Biochemist: The site on our target, Cancer/testis antigen 55-like, mixes acidic side chains with leucines, a valine and aromatic rings, mostly on strands. How can a helical minibinder satisfy the charges while covering the greasy parts?

The target sequence: MSSVQDGCALECSQGTERSAVVTDTEHRAGRRRDGSSTRMLTEVEPFSHPFDCNGLSGLRTRLLISCVTAVTSDAVYISNDTYFSMDIVSEGFVPYKGDWIQVEYSTQPGTSNIIAHSLKPTNCSHIDEVYISNMHGSQGVIDDAIFFTLDSLKLPPGYVPQLHDLVDVVIVESAQSCYTWRAVSMTPVQMSQ

The starting binder, 63 residues long: QSIEEQAIQLGNAIIRVSQYYIRLIEAAQRDGLSDKIREKLIKVGRRLIKWFKDYIWLLEQLQ

Folding the sequences together gives this model.
Amino acid sequence: MSSVQDGCALECSQGTERSAVVTDTEHRAGRRRDGSSTRMLTEVEPFSHPFDCNGLSGLRTRLLISCVTAVTSDAVYISNDTYFSMDIVSEGFVPYKGDWIQVEYSTQPGTSNIIAHSLKPTNCSHIDEVYISNMHGSQGVIDDAIFFTLDSLKLPPGYVPQLHDLVDVVIVESAQSCYTWRAVSMTPVQMSQ
Amino acid sequence: QSIEEQAIQLGNAIIRVSQYYIRLIEAAQRDGLSDKIREKLIKVGRRLIKWFKDYIWLLEQLQ
Repeated sequence: MSSVQDGCALECSQGTERSAVVTDTEHRAGRRRDGSSTRMLTEVEPFSHPFDCNGLSGLRTRLLISCVTAVTSDAVYISNDTYFSMDIVSEGFVPYKGDWIQVEYSTQPGTSNIIAHSLKPTNCSHIDEVYISNMHGSQGVIDDAIFFTLDSLKLPPGYVPQLHDLVDVVIVESAQSCYTWRAVSMTPVQMSQ
Repeated sequence: QSIEEQAIQLGNAIIRVSQYYIRLIEAAQRDGLSDKIREKLIKVGRRLIKWFKDYIWLLEQLQ
């Protein structure tokens, strides 16, 4: 229970502002041994900024914004052919299908190969004193607006979410049927203080 | 789910959140009424008001 560790394992904003340019072109994480495709994938430059994304070195990295299509124990997929290793996923983030993610990457000189450095949710917020408005099976909704599923939700030991529970949550932008947010962690306010 | 079961479930939620609300009031008295505490008091208070109205309605449906 370190305050440094719990300061926010996810990079979250208190008030979300959309600043990213959404690209509609595919992106590549790089190919594994099975890469038989020789197709050159062209990155569409995001909205031009006077400043680079400050990743590992801060000088030559780019951002990819995409939506998760599948997750395995080893990888996060954004298409049938494009995936990222779980090793680069931000500490404390458990990706789920529908999550909007950003991947920091670089291109190897003289090639079209991509080296992915980190993966984190595109948008993340802390919200206090919200309530569970619906539950059915392993899924539920908070404040009629935020989706959650128990298998992707970080909970305090011994806590079992119940309808009407008042909770503090961390949410990420995620396409979930009619919802645009998913809770990634939940703490009942009766236990949080 | 029966009306009685709904009333019991909501009643338990009202009890738990009211106990939390009391702690918020006590924190405001102890530490001062910051903007953050005031916003919490308003938000949770509005929720409790809605739940009391729903609870009364459920009780009125019981035979």

Structural biologist: All structures and outcomes here come from prediction, and none is measured. On binder helix 1, Q9 touches target L163, L10 and A13 meet target H164, and R16 pairs with target D165. Binder V17, Y20 and V44 cover target L166. On helix 2, K40 and K43 engage the target's acidic D128 and E129, while R47 and W51 lie against its Y131.

Biochemist: The first round changes the binder's K to N at position 40 and R to W at position 47. How does it fare?

Structural biologist: It ranks worse than the start, which remains the running best. K40 forms salt bridges with target D128 and E129, and R47 hydrogen-bonds to target Y131. The variant has no reliable pose. Losing positive charge beside acids may hurt, but neither mutation is isolated.

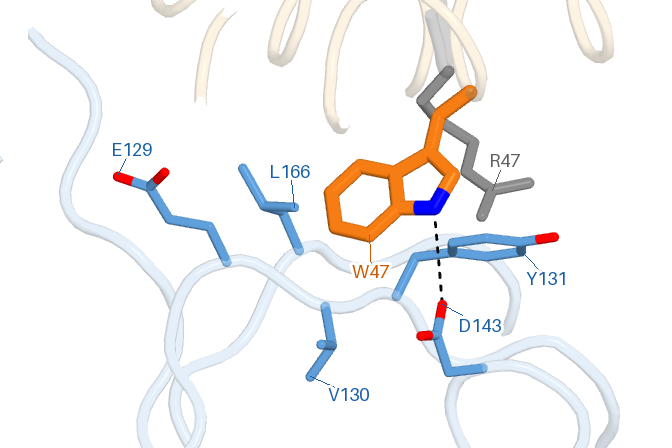
R to W at binder position 47, with the old side chain gray, the new one orange and target residues, including E129 and Y131, blue. Each close-up shows one of several predicted models, with close polar atoms joined by dashes; only those that persist from model to model count as bonds in the text.

Biochemist: What about W to F at position 51?

Structural biologist: Predicted affinity increases, making this the running best. Phenylalanine rests against target Y131 and H164, just as tryptophan does. I infer that the smaller ring fits those partners more comfortably.

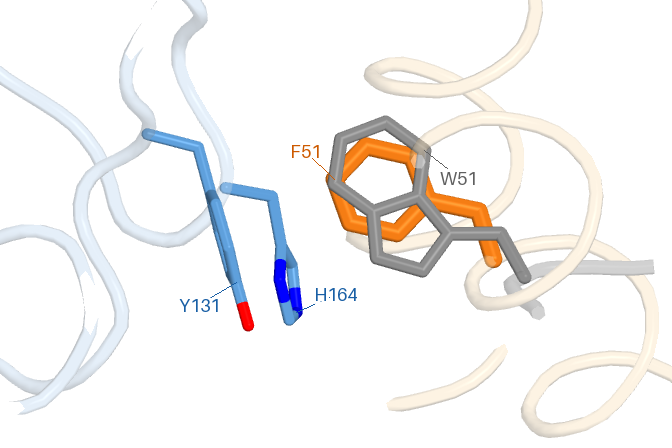
W to F at binder position 51, beside target Y131 and H164.

Biochemist: With F51 in place, what do Q to E at position 9 and K to R at position 36 do?

Structural biologist: The ranking is essentially unchanged, so neither is kept. Binder Q9 leans on target L163, whereas glutamate only grazes it. Position 36 has no lasting target contact with either side chain.

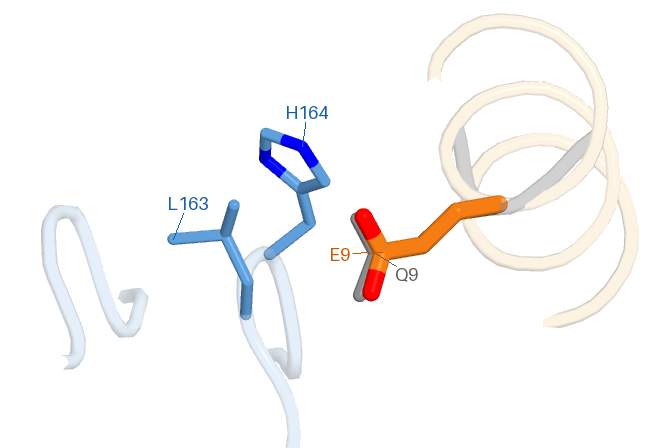
Q to E at binder position 9, near target L163 and H164.

Biochemist: And Y to Q at position 20, on helix 1?

Structural biologist: The calculation disfavors it. Binder Y20 hydrogen-bonds to target E129 and packs against E129, L166 and V189. Glutamine can hydrogen-bond too, but lacks the broad ring, which may explain why no dependable pose emerges. Tyrosine stays.

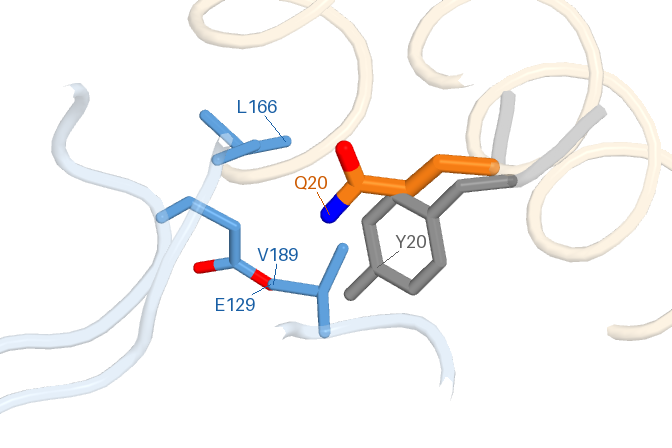
Y to Q at binder position 20, overlaid on the earlier design's pose with target E129, L166 and V189.

Biochemist: How about L to E at position 10 with R to M at position 47?

Structural biologist: That pair underperforms badly in silico and is dropped. In the running best, L10 packs against target H164 and R47 against target Y131; the variant's placement is uncertain. Putting a charge at a nonpolar contact could be costly, though methionine may contribute too.

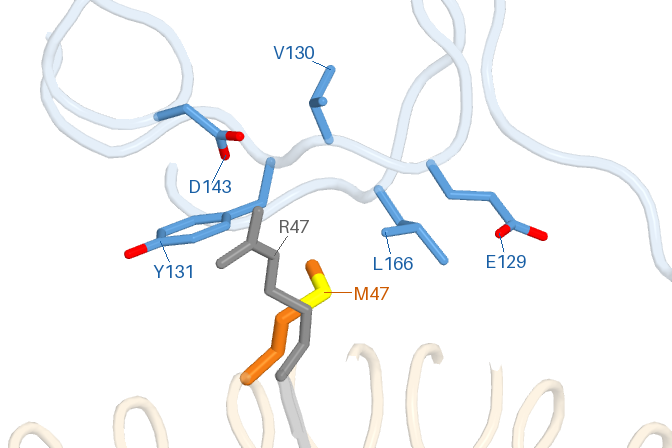
R to M at binder position 47, with target E129, Y131 and L166 among the residues drawn.

Biochemist: Suppose we take Y to P at position 20 and K to S at position 40?

Structural biologist: Predicted affinity decreases sharply, so both are discarded. There is no trustworthy pose. The binder gives up Y20's ring and hydroxyl along with K40's salt bridge to target E129, and proline may also distort helix 1.

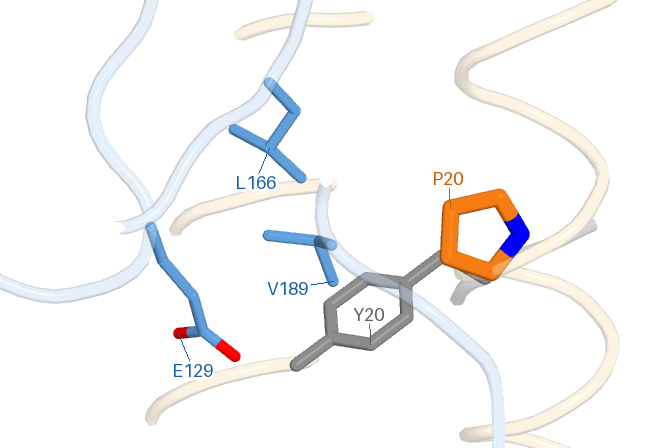
Y to P at binder position 20, near target E129, L166 and V189.

Biochemist: What happens with Y to L at position 20 and K to S at position 50?

Structural biologist: It ranks far worse, leaving the running best unchanged, and cannot be placed with confidence. Binder K50 only brushes target Y131, so I suspect the loss of Y20 more. Leucine is greasy but has no hydroxyl for target E129. Together with glutamine, it suggests this spot needs both a ring and a polar tip.

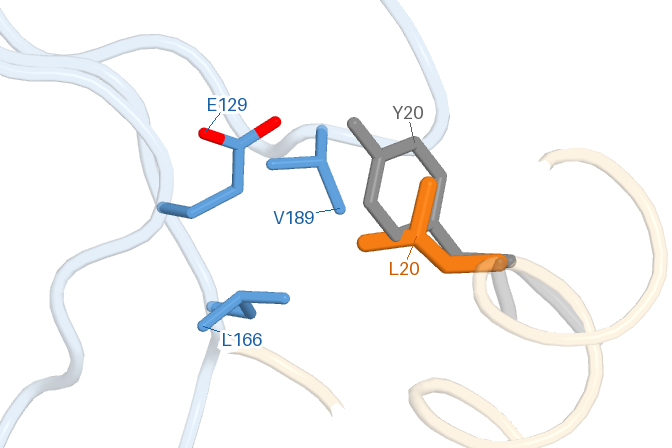
Y to L at binder position 20, superposed on the earlier design's pose with target E129, L166 and V189.

Biochemist: What does I to A at position 22 do?

Structural biologist: The calculation is about indifferent, and isoleucine stays. Neither side chain holds a contact with the target from this helix 1 position. Binder R47 gains a hydrogen bond to the backbone of target E129, without evident benefit.

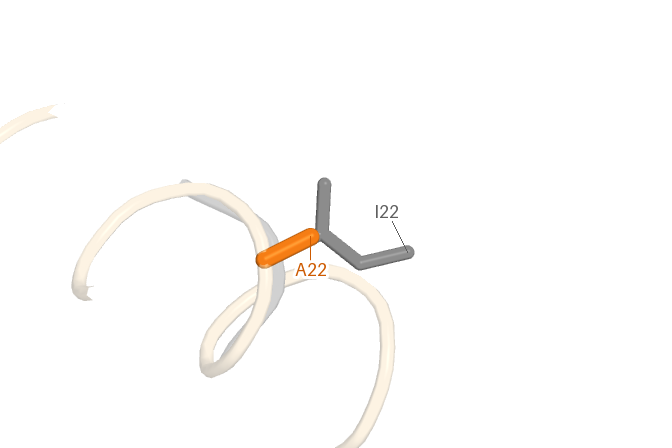
I to A at binder position 22, with no target residue close enough to draw.

Biochemist: On helix 2, what of R to F at position 47 with K to W at position 50?

Structural biologist: The variant underperforms in silico and is set aside. R47 packs on target Y131 and K50 skims it, but the new rings have no reliable pose. They might crowd that tyrosine, although I cannot separate their effects.

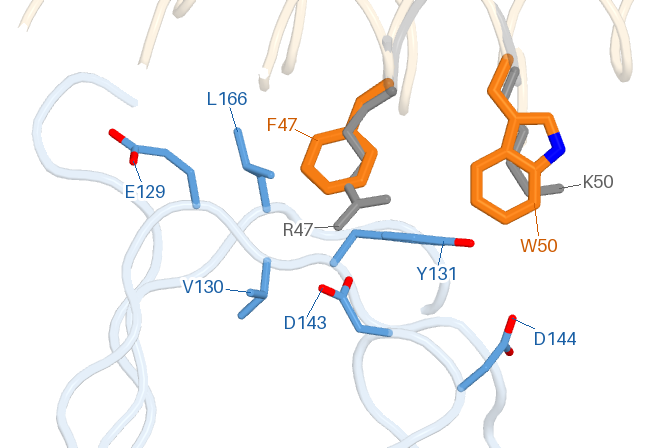
R to F at binder position 47 and K to W at position 50, near target residues including Y131, D143 and D144.

Biochemist: And R to K at position 46 with R to I at position 47?

Structural biologist: The calculation strongly favors this pair, which carries forward as the running best. Position 46 makes no persistent target contact before or after. Isoleucine takes over arginine's packing against target Y131, and binder K50 now settles on that ring too. A compact, branched side chain may fit better than the longer or bulkier ones tried at 47, but all those mutations come in pairs.

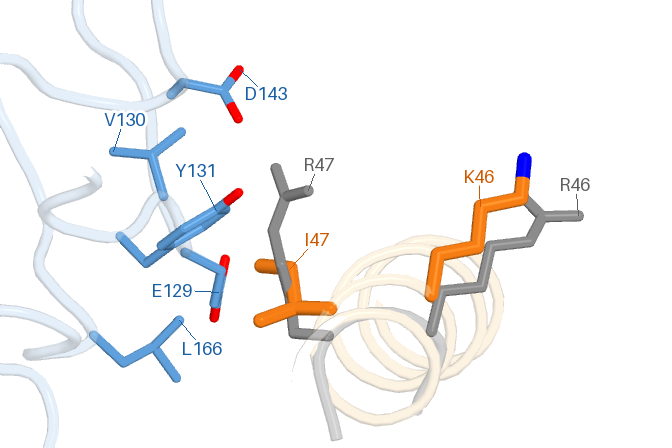
R to I at binder position 47 and R to K at position 46, with nearby target residues including E129 and Y131.

Biochemist: From there, how do Q to I at position 9 and L to T at position 10 compare?

Structural biologist: They rank worse and are not kept. Binder position 9 loses its contact with target L163, and threonine scarcely reaches target H164, which leucine packs against. Both replacements branch close to the backbone and may lack the reach.

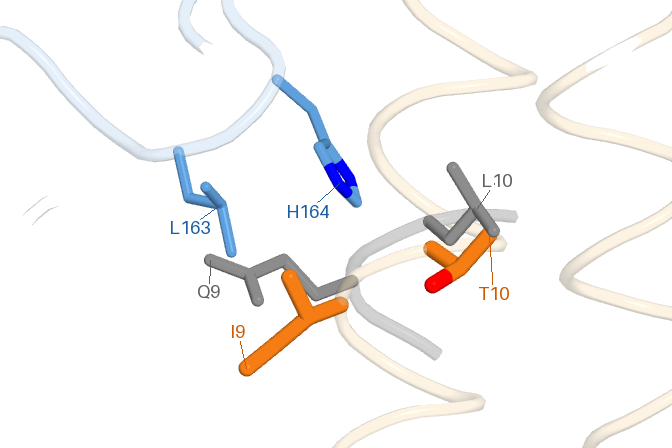
L to T at binder position 10 and Q to I at position 9, beside target L163 and H164.

Biochemist: What comes of K to A at position 43 and K to Y at position 50?

Structural biologist: A large decrease in predicted affinity, so both lysines stay. Binder K43 hydrogen-bonds to the backbone of target D128 and lies along E129, while K50 packs on target Y131. The variant's pose is unresolved. Alanine cannot supply that side-chain hydrogen bond, and tyrosine might be too bulky.

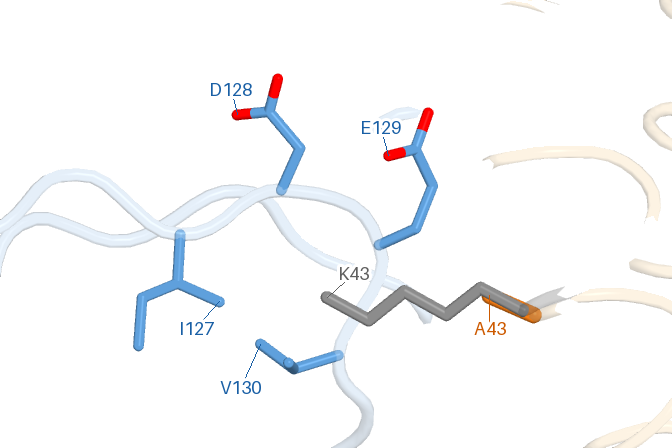
K to A at binder position 43, laid onto the earlier design's pose near target D128 and E129.

Biochemist: How about E to D at position 26 with K to R at position 36?

Structural biologist: This outperforms the running best in silico and replaces it. Neither binder position keeps a target contact before or after, so the contacts do not explain the gain. R36 also appears in the neutral third round, but with another partner, so D26 cannot take sole credit.

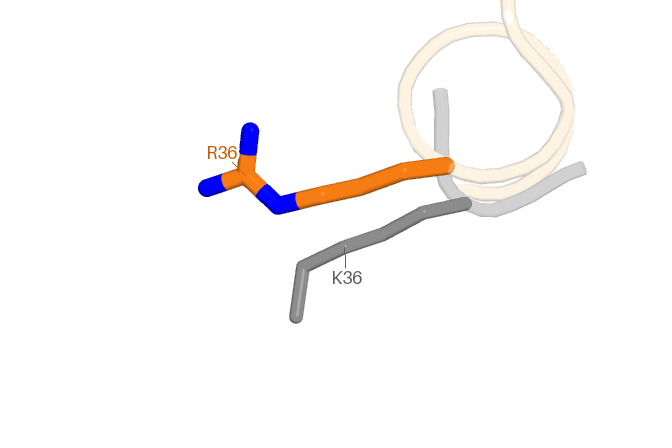
K to R at binder position 36, where no target residue lies near enough to show.

Biochemist: What about K to R at position 43 and F to Q at position 51?

Structural biologist: They are heavily disfavored by the calculation, and the running best stands. Arginine trades lysine's backbone hydrogen bond to target D128 for a salt bridge with E129. Glutamine loses phenylalanine's packing on target Y131 and hardly meets H164, and binder I47 comes off Y131 too. The new salt bridge apparently cannot offset that lost packing.

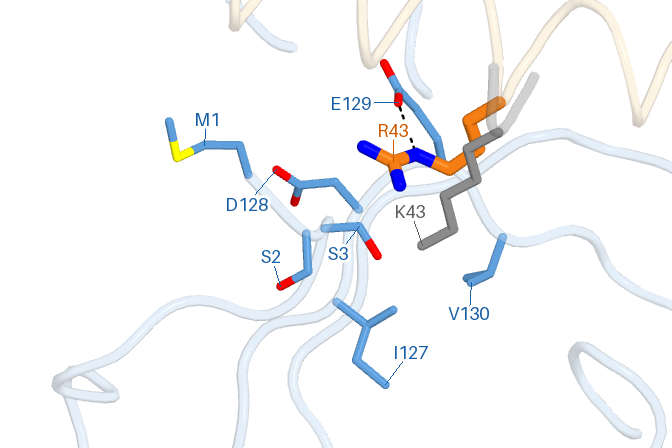
K to R at binder position 43, with target residues including I127, D128 and E129.

Biochemist: And A to I at position 13 with K to I at position 43?

Structural biologist: This ranks much worse and is left behind, with no credible pose. Binder A13 sits against target H164, where isoleucine may not fit. At 43, isoleucine cannot replace lysine's hydrogen bond to the target D128 backbone. Either could be responsible.

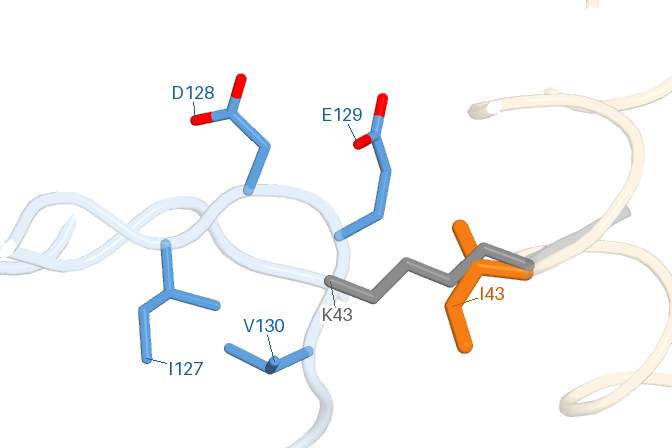
K to I at binder position 43, placed on the earlier design's pose beside target D128 and E129.

Biochemist: Which design comes out best overall?

Structural biologist: The one from round 13, carrying D26, R36, K46, I47 and F51. It ranks far better than the start, and its predicted interface is confident.

Its sequence: QSIEEQAIQLGNAIIRVSQYYIRLIDAAQRDGLSDRIREKLIKVGKILIKFFKDYIWLLEQLQ

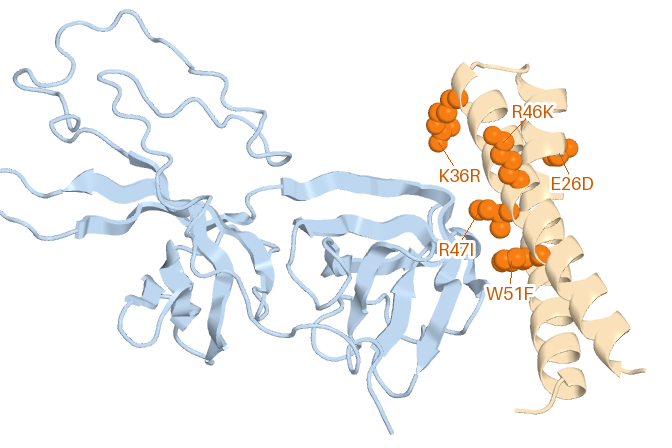
The final complex, with the target pale blue, the binder pale orange and side chains that differ from the start as orange spheres.

Biochemist: So what does this target want from a binder?

Structural biologist: The predictions favor tyrosine at binder position 20, bonding to target E129 while covering L166 and V189. Around target Y131 they favor compact I47, aromatic F51 and the slender chain of K50, with F51 also reaching target H164. The preference for Y20 and for phenylalanine over tryptophan rests on single mutations, so it is the best supported.

The best design also keeps lysines at 40 and 43 for target D128 and E129, leucine at 10 and small alanine at 13 for H164, and Q9 against L163. Binder R16 pairs with target D165, and V17 and V44 cover L166, though those three are never varied.

The predictions argue against replacing Y20 and, more tentatively, against removing those lysines, putting polar residues at 10 or 51, enlarging A13, or placing bulky rings at 47 and 50.